Side-chain changes in a minibinder against the flavin prenyltransferase UbiX

The binder covered a patch of halobacterial UbiX made up of one helix face and the loops beside it. The helix presented a tyrosine among small hydrophobic residues, with lysine and arginine toward one end and acidic residues toward the other.

Target sequence: MKLIIGITGASGIQYGAALVRLLEQTDVESHLIISKNARYVMSIETDLQPSTIEERADVVHNPNDIGACIASGSFNFDGMIVCPCSMKTLGYMANGIGEGLIPRAADVCLKEGRDLLVVFRESPLSHTHVENMGKLSQAGAIVAPAAPGFYTDPESIDELIDEFAAKMLDRIGVEADELTRWEGH

Starting binder, 93 residues: SNDKYNILKDAYYQGGSVAMMEKVYDIVDFSKFTVEEVDILAKLLKEFKKLLEDDEEGLKFLFELLIKYINGEITVEELIEKIKEYIEEVKNN

Predicted structure:
Amino acid sequence: MKLIIGITGASGIQYGAALVRLLEQTDVESHLIISKNARYVMSIETDLQPSTIEERADVVHNPNDIGACIASGSFNFDGMIVCPCSMKTLGYMANGIGEGLIPRAADVCLKEGRDLLVVFRESPLSHTHVENMGKLSQAGAIVAPAAPGFYTDPESIDELIDEFAAKMLDRIGVEADELTRWEGH
Amino acid sequence: SNDKYNILKDAYYQGGSVAMMEKVYDIVDFSKFTVEEVDILAKLLKEFKKLLEDDEEGLKFLFELLIKYINGEITVEELIEKIKEYIEEVKNN
Repeated sequence: MKLIIGITGASGIQYGAALVRLLEQTDVESHLIISKNARYVMSIETDLQPSTIEERADVVHNPNDIGACIASGSFNFDGMIVCPCSMKTLGYMANGIGEGLIPRAADVCLKEGRDLLVVFRESPLSHTHVENMGKLSQAGAIVAPAAPGFYTDPESIDELIDEFAAKMLDRIGVEADELTRWEGH
Repeated sequence: SNDKYNILKDAYYQGGSVAMMEKVYDIVDFSKFTVEEVDILAKLLKEFKKLLEDDEEGLKFLFELLIKYINGEITVEELIEKIKEYIEEVKNN
């Protein structure tokens, strides 16, 4: 199984980092793209460095390399997660604008009928943001907020992040049996 | 130009260096940067943020420098170099 993970410039870099870390524990081949804006947001909001996330991925792509293999419909991937997804990136994807590798790879997913999960973080939402989400949903993408639940009674922020990331992977077809089984309370 | 300077200034006075650094994200066009240049800038600004707590002269220097870059008066390479030089001056005092 091959998945593309796009990390863009919105709050919640930690969710994207957790996706890559959890995938490292599986047979899934991860292809990581960290946008330039995400690298900046990461430095403000976290103590993570891009290299910490990149070393856990199987393949790392330059966000400007629109000629990368993942930008071609002839290269087979099973799906893509954009997490966190900025409103800028969401707008590009909703309107078929391939500015950079992340929106380009997402466009390939949509036109080839591959799974695309968009995990956005923005509050409040404008009318335009909601319309763009509707366009993506109508095009076949799964649009989810970065809004972890508390049903599992997490005991730390790290646990909350990991459980949210595991649910996003399950939604894109990475089953919990491939991850360390979560134990309910 | 002057509008972008005031955006940075107003953000700083409303929410400190953190709010100001968030506004840098809104006004600086990273499309002209390489990945390596973004990583260097992000590291330098994080270090500058530590030094800028209560340093109004440093903040003015940074705002003016960013506006010069936005106006095309200096390159990305010059922007990075001048920030590095200022940090070294502050560290040596």

All structures and outcomes described here were computed, and none was checked by experiment. In the starting model, binder residues V24, Y25, F30, A42 and L45 gathered around target Y40. The loop between the binder's second and third helices hydrogen-bonded to target K36 through its backbone, and binder D39 formed a salt bridge with target R39. Each mutant of the binder was compared with its parent, the best design up to that point.

V35D lowered computed binding. In the parent, this valine near the start of the binder's third helix rested against target K36, R39 and P63. Aspartate offered a complementary charge but removed nonpolar surface, and in this background the mutant could not be placed reliably on the target.

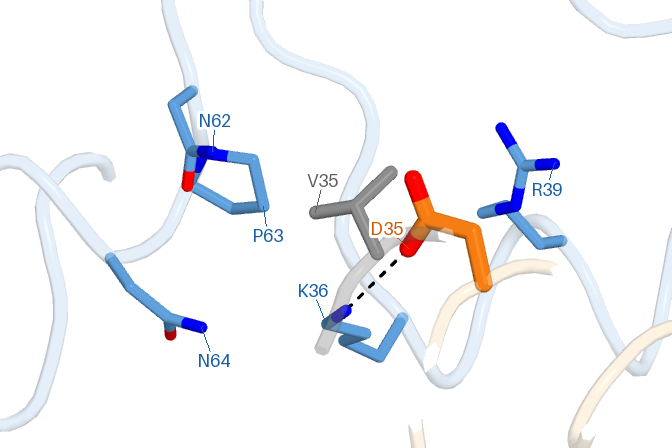
V35D near target K36, R39 and P63, with the old side chain in gray, the new one in orange and target residues in blue. Throughout, dashed lines are the polar contacts of just the one model drawn; some don't hold up in repeat predictions, and the text doesn't count them.

Computed binding also went down with A42M. Binder A42, in the third helix, lay against target Y40. A long methionine may have been hard to fit where a methyl group had sat, although the mutant gave no dependable arrangement in which to check for crowding.

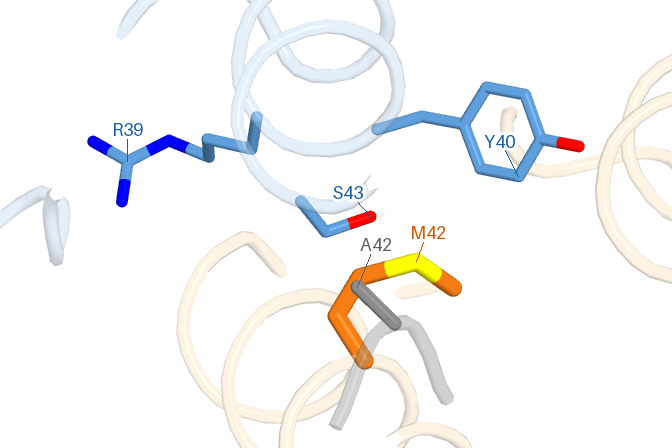
A42M beside target R39, Y40 and S43.

V35A reduced computed binding. Alanine kept the position nonpolar but lacked the branches with which valine could reach target K36, R39 and P63. Lost packing was a plausible cause, though the mutant's own contacts remained uncertain.

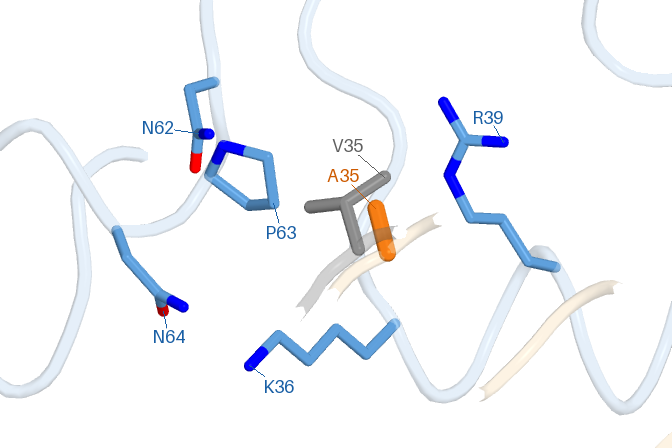
V35A with target K36, R39 and P63 nearby.

With F30M, computed binding fell. Binder F30, in the connecting loop, leaned on target Y40 while its backbone hydrogen-bonded to target K36. The mutant had no well-defined binding mode, which suggested that a flexible methionine substituted poorly for the flat, rigid ring.

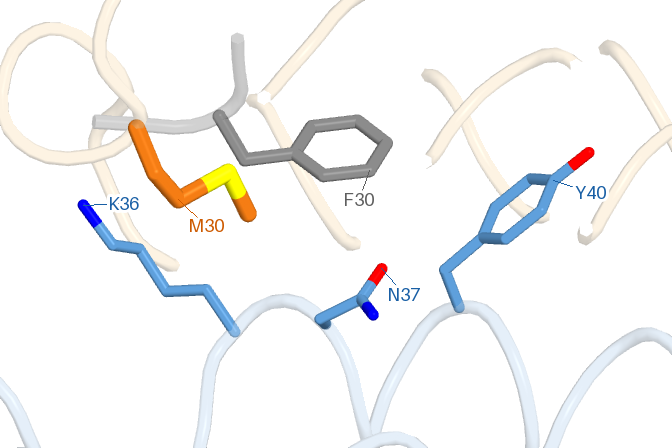
F30M next to target K36, N37 and Y40.

V38W sent computed binding down. The parent's valine, in the third helix, sat against target K36. Tryptophan is far larger and may have exceeded the space available, but the modelled complex was too uncertain to show a clash.

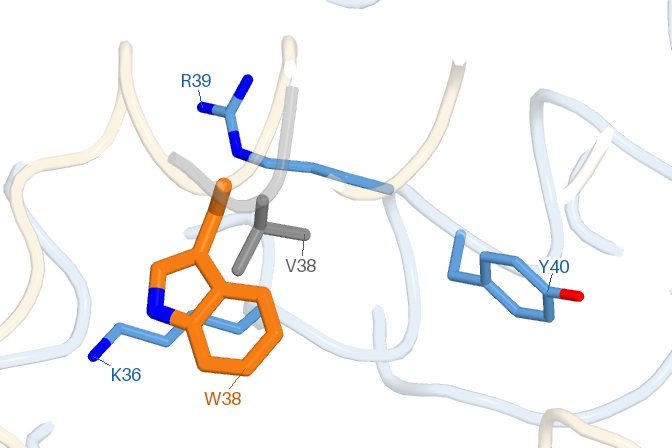
V38W alongside target K36, R39 and Y40.

E22A left computed binding about the same. Binder E22, in the second helix, lay close to the like charge of target E45, whereas alanine only grazed target I44. Removing a likely repulsion, with little contact in its place, was apparently insufficient, and the change was not kept.

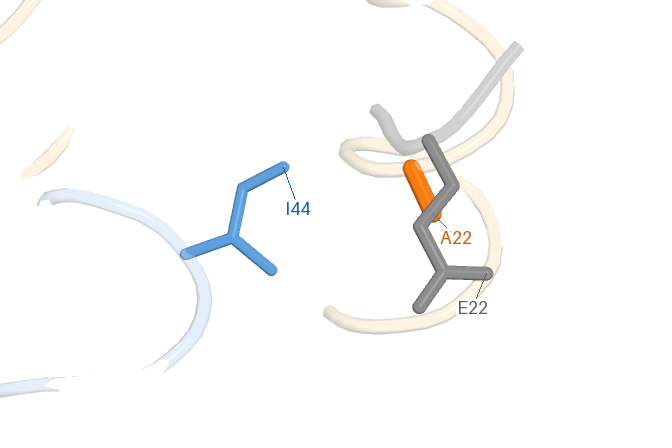
E22A and target I44.

Computed binding dropped with V38I. Isoleucine added just one carbon to the valine that had contacted target K36, yet the binder no longer docked convincingly. Together with V38W, this pointed to a position with little room for extra bulk.

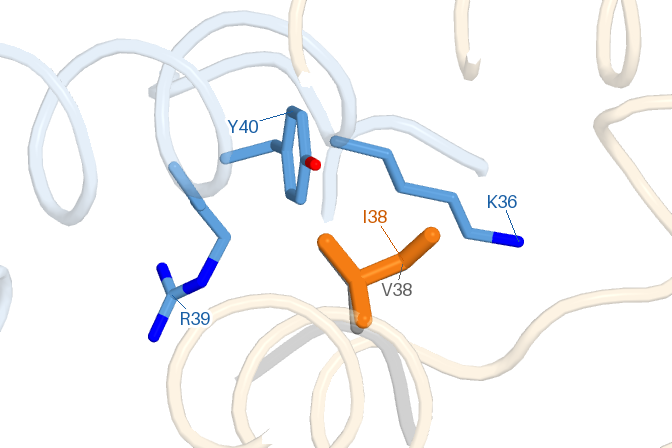
V38I near target K36, R39 and Y40.

F33E decreased computed binding. Binder F33, in the loop, hydrogen-bonded to target K36 through its backbone, and no reliable contacts could be assigned to the glutamate. Because glutamate has the same backbone atoms, the loss may have been indirect, with the ring helping to hold the loop in shape.

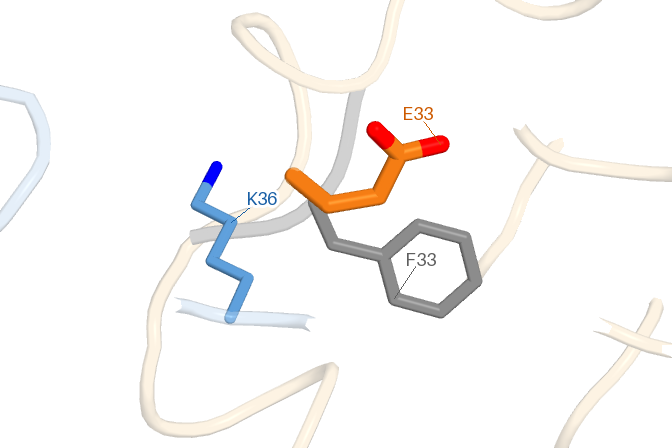
F33E beside target K36.

L45M made no appreciable difference to computed binding. Both side chains lay against target Y40 from the binder's third helix, but contacts shifted elsewhere. Binder S17 gained a hydrogen bond to target Y40, and binder V18 came to rest on target Y40 and I44. Meanwhile binder M21 lost its backbone hydrogen bond to target Y40, and binder Y25 lost both its packing against that ring and its hydrogen bond to the backbone of target G9. Gains and losses seemed to cancel, and leucine was retained.

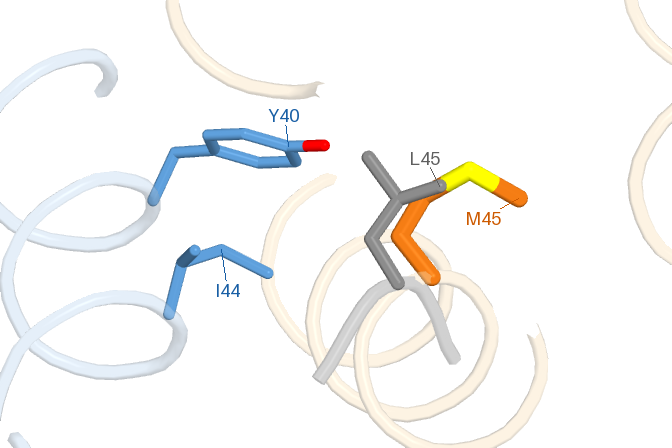
L45M with target Y40 and I44.

S31Q brought computed binding down. Binder S31 was another loop residue whose backbone hydrogen-bonded to target K36, and the glutamine mutant found no trustworthy placement. That backbone contact did not explain why the side chain mattered.

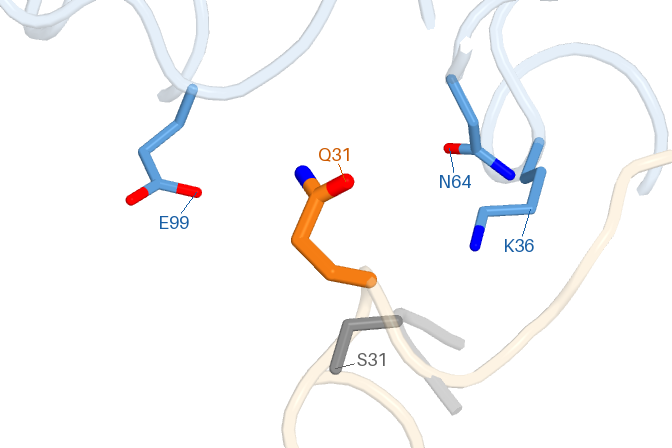
S31Q laid onto the parent's pose, with target K36, N64 and E99.

For F33R, computed binding went down. The parent's backbone hydrogen bond to target K36 could not be confirmed in the poorly defined mutant complex. Arginine might have repelled the lysine, but glutamate had also fared worse, so loss of the aromatic ring was the simpler inference.

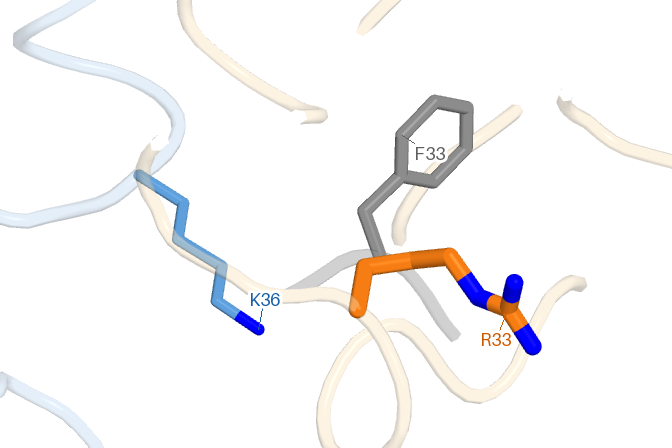
F33R next to target K36.

Computed binding held steady with T34D. Threonine and aspartate alike made only glancing contact with target K36 from the binder's loop, and the added negative charge formed no salt bridge. The change was not carried forward.

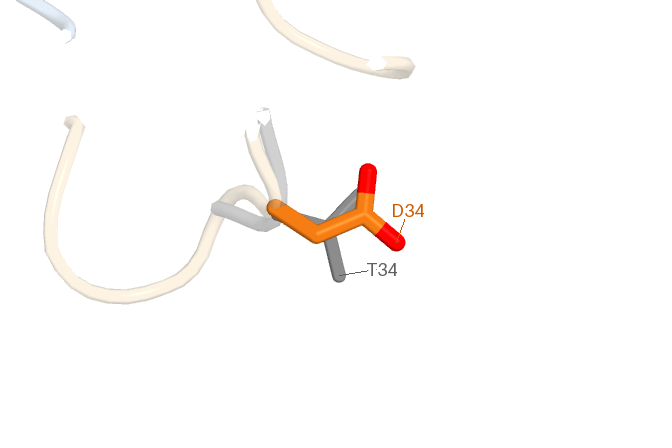
T34D, with no target residue close enough to be drawn.

F33N lowered computed binding. The backbone hydrogen bond to target K36 again gave way to an uncertain interface. Acidic, basic and neutral polar replacements had now all done worse than phenylalanine, consistent with a need for a large hydrophobic group in this part of the loop. The starting design remained the parent.

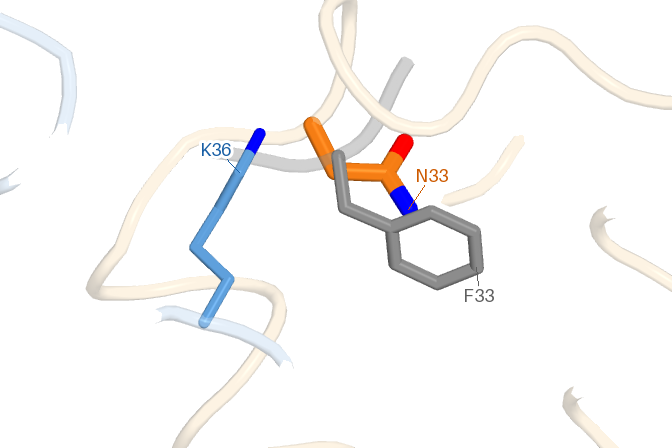
F33N and target K36.

Y25K raised computed binding. From the binder's second helix, the tyrosine had touched target G9, N37, Y40 and V41 and hydrogen-bonded to the G9 backbone. Lysine kept only the packing against target Y40 and V41, presumably through the hydrocarbon part of its side chain. These reduced contacts did not account for the gain, but the ring was evidently dispensable here. This mutant became the parent.

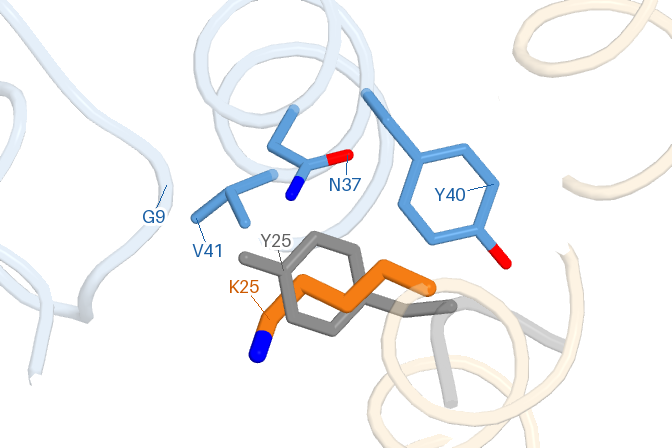
Y25K among target G9, N37, Y40 and V41.

T75S left computed binding essentially unchanged. The position lay in another binder loop, where neither threonine nor serine made lasting contact with the target. A conservative swap outside the interface would be expected to matter little, and threonine stayed.

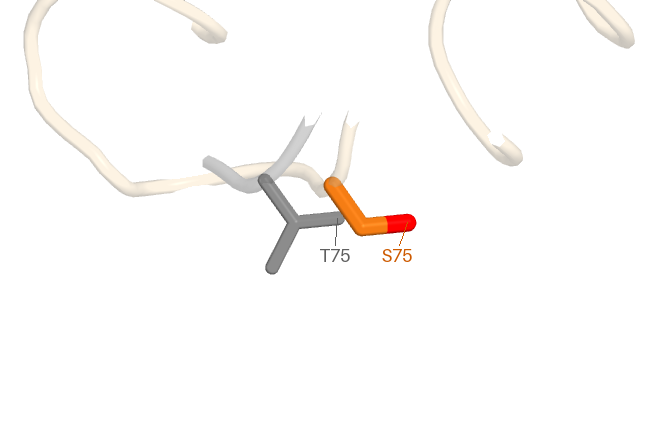
T75S, with no target residue within drawing distance.

With K25Y + D39Y, computed binding fell sharply. In the parent, binder K25 lay against target Y40 and V41, and binder D39 both packed against target R39 and formed a salt bridge with it. The mutant could not be positioned with any certainty. It undid the earlier favorable change and replaced the arginine's charge partner with a bulky neutral ring. Both changes probably contributed, but D39Y was not tested alone, and neither was kept.

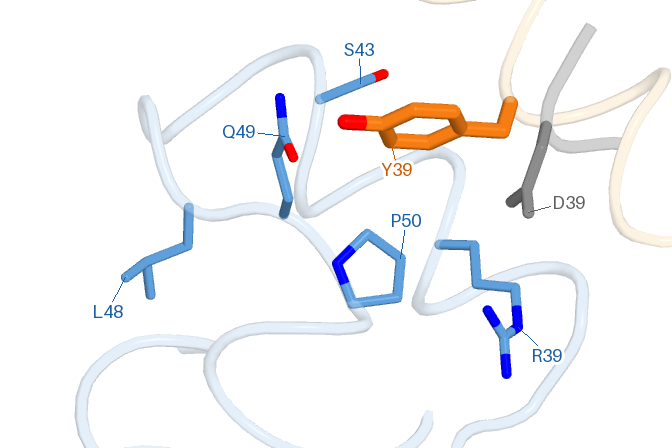
D39Y near target R39, S43, L48, Q49 and P50.

Computed binding went up with F33W. Tryptophan preserved the backbone hydrogen bond to target K36, and its backbone also bonded to target N64 in a neighboring loop. Since these were main-chain contacts, the larger ring probably acted by adjusting how the binder's loop sat. That reading also fitted the losses with glutamate, arginine and asparagine. The new parent carried Y25K + F33W.

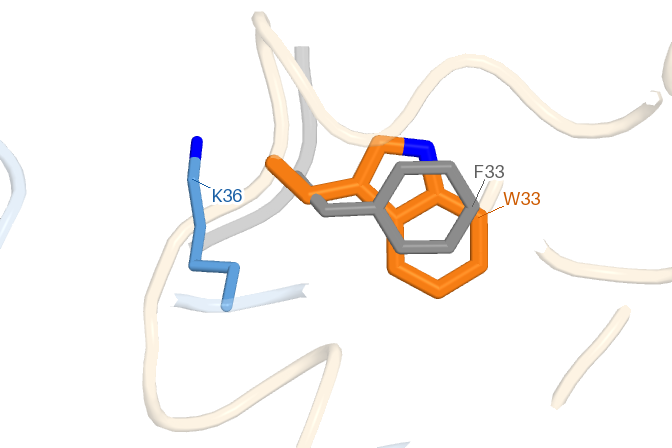
F33W alongside target K36.

E22Y + V35D increased computed binding. Binder E22 had pressed against the similarly charged target E45. Tyrosine removed that pairing, spread across target A10, S11, V41 and E45, and hydrogen-bonded to the S11 backbone. At the other end of the patch, binder V35 had rested on target R39 and P63. Aspartate kept the R39 packing and formed salt bridges with target K36 and R39.

The rest of the interface shifted too. Binder K25 gained packing against target G9 and a hydrogen bond to its backbone, and binder D29 formed a salt bridge with target K88. Binder F30 and S31 lost their backbone hydrogen bonds to target K36, as did binder W33 to target N64. Neither change could be credited alone, since they were not separated in this parent. V35D had lowered computed binding in the starting design, so either its effect depended on the surrounding sequence or the tyrosine outweighed its cost. Both changes were kept.

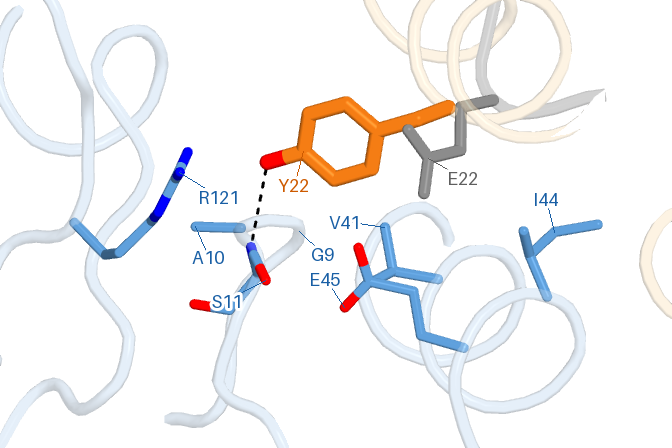
E22Y with target A10, S11, V41 and E45.

The best design overall was E22Y + Y25K + F33W + V35D. Its computed binding was far above that of the starting design, and its interface was predicted with confidence.

Final sequence: SNDKYNILKDAYYQGGSVAMMYKVKDIVDFSKWTDEEVDILAKLLKEFKKLLEDDEEGLKFLFELLIKYINGEITVEELIEKIKEYIEEVKNN

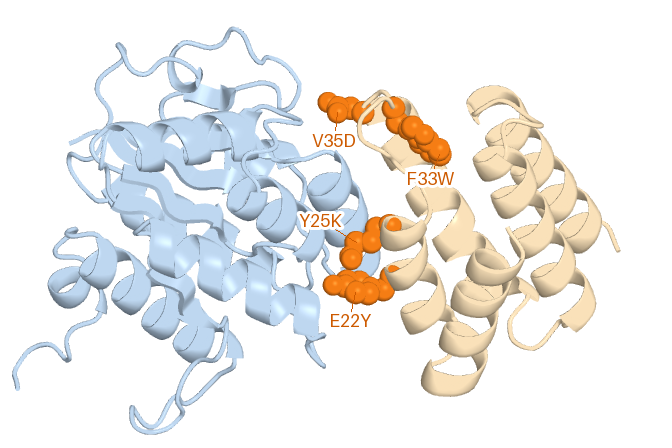
The whole final complex, with the target in pale blue, the binder in pale orange and the side chains that differ from the start as orange spheres.

Taken together, the predictions favored a binder that enclosed target Y40 in nonpolar surface, supplied by binder V24, F30, V38, A42, L45 and the stem of K25. Size and shape appeared to matter: phenylalanine was preferred at binder position 30, valine at 38 and alanine at 42, while 45 accepted leucine or methionine. Lysine did better than tyrosine at 25. In the loop, position 33 favored an aromatic residue, with tryptophan the best of those tried, even though it met the target through its backbone.

Around this center, the favored design set acidic binder residues against basic target ones, with D35 and D39 facing the target's K36 and R39 patch and D29 facing target K88. It also put a neutral tyrosine at binder position 22, beside target E45 and the A10 and S11 loop, although binder Y22 and D35 were supported only as a pair. The predictions argued against extra bulk at binder positions 38 and 42, loss of the ring at 30 or 33, glutamine at 31, alanine at 35 and, less certainly, giving up the aspartate at 39.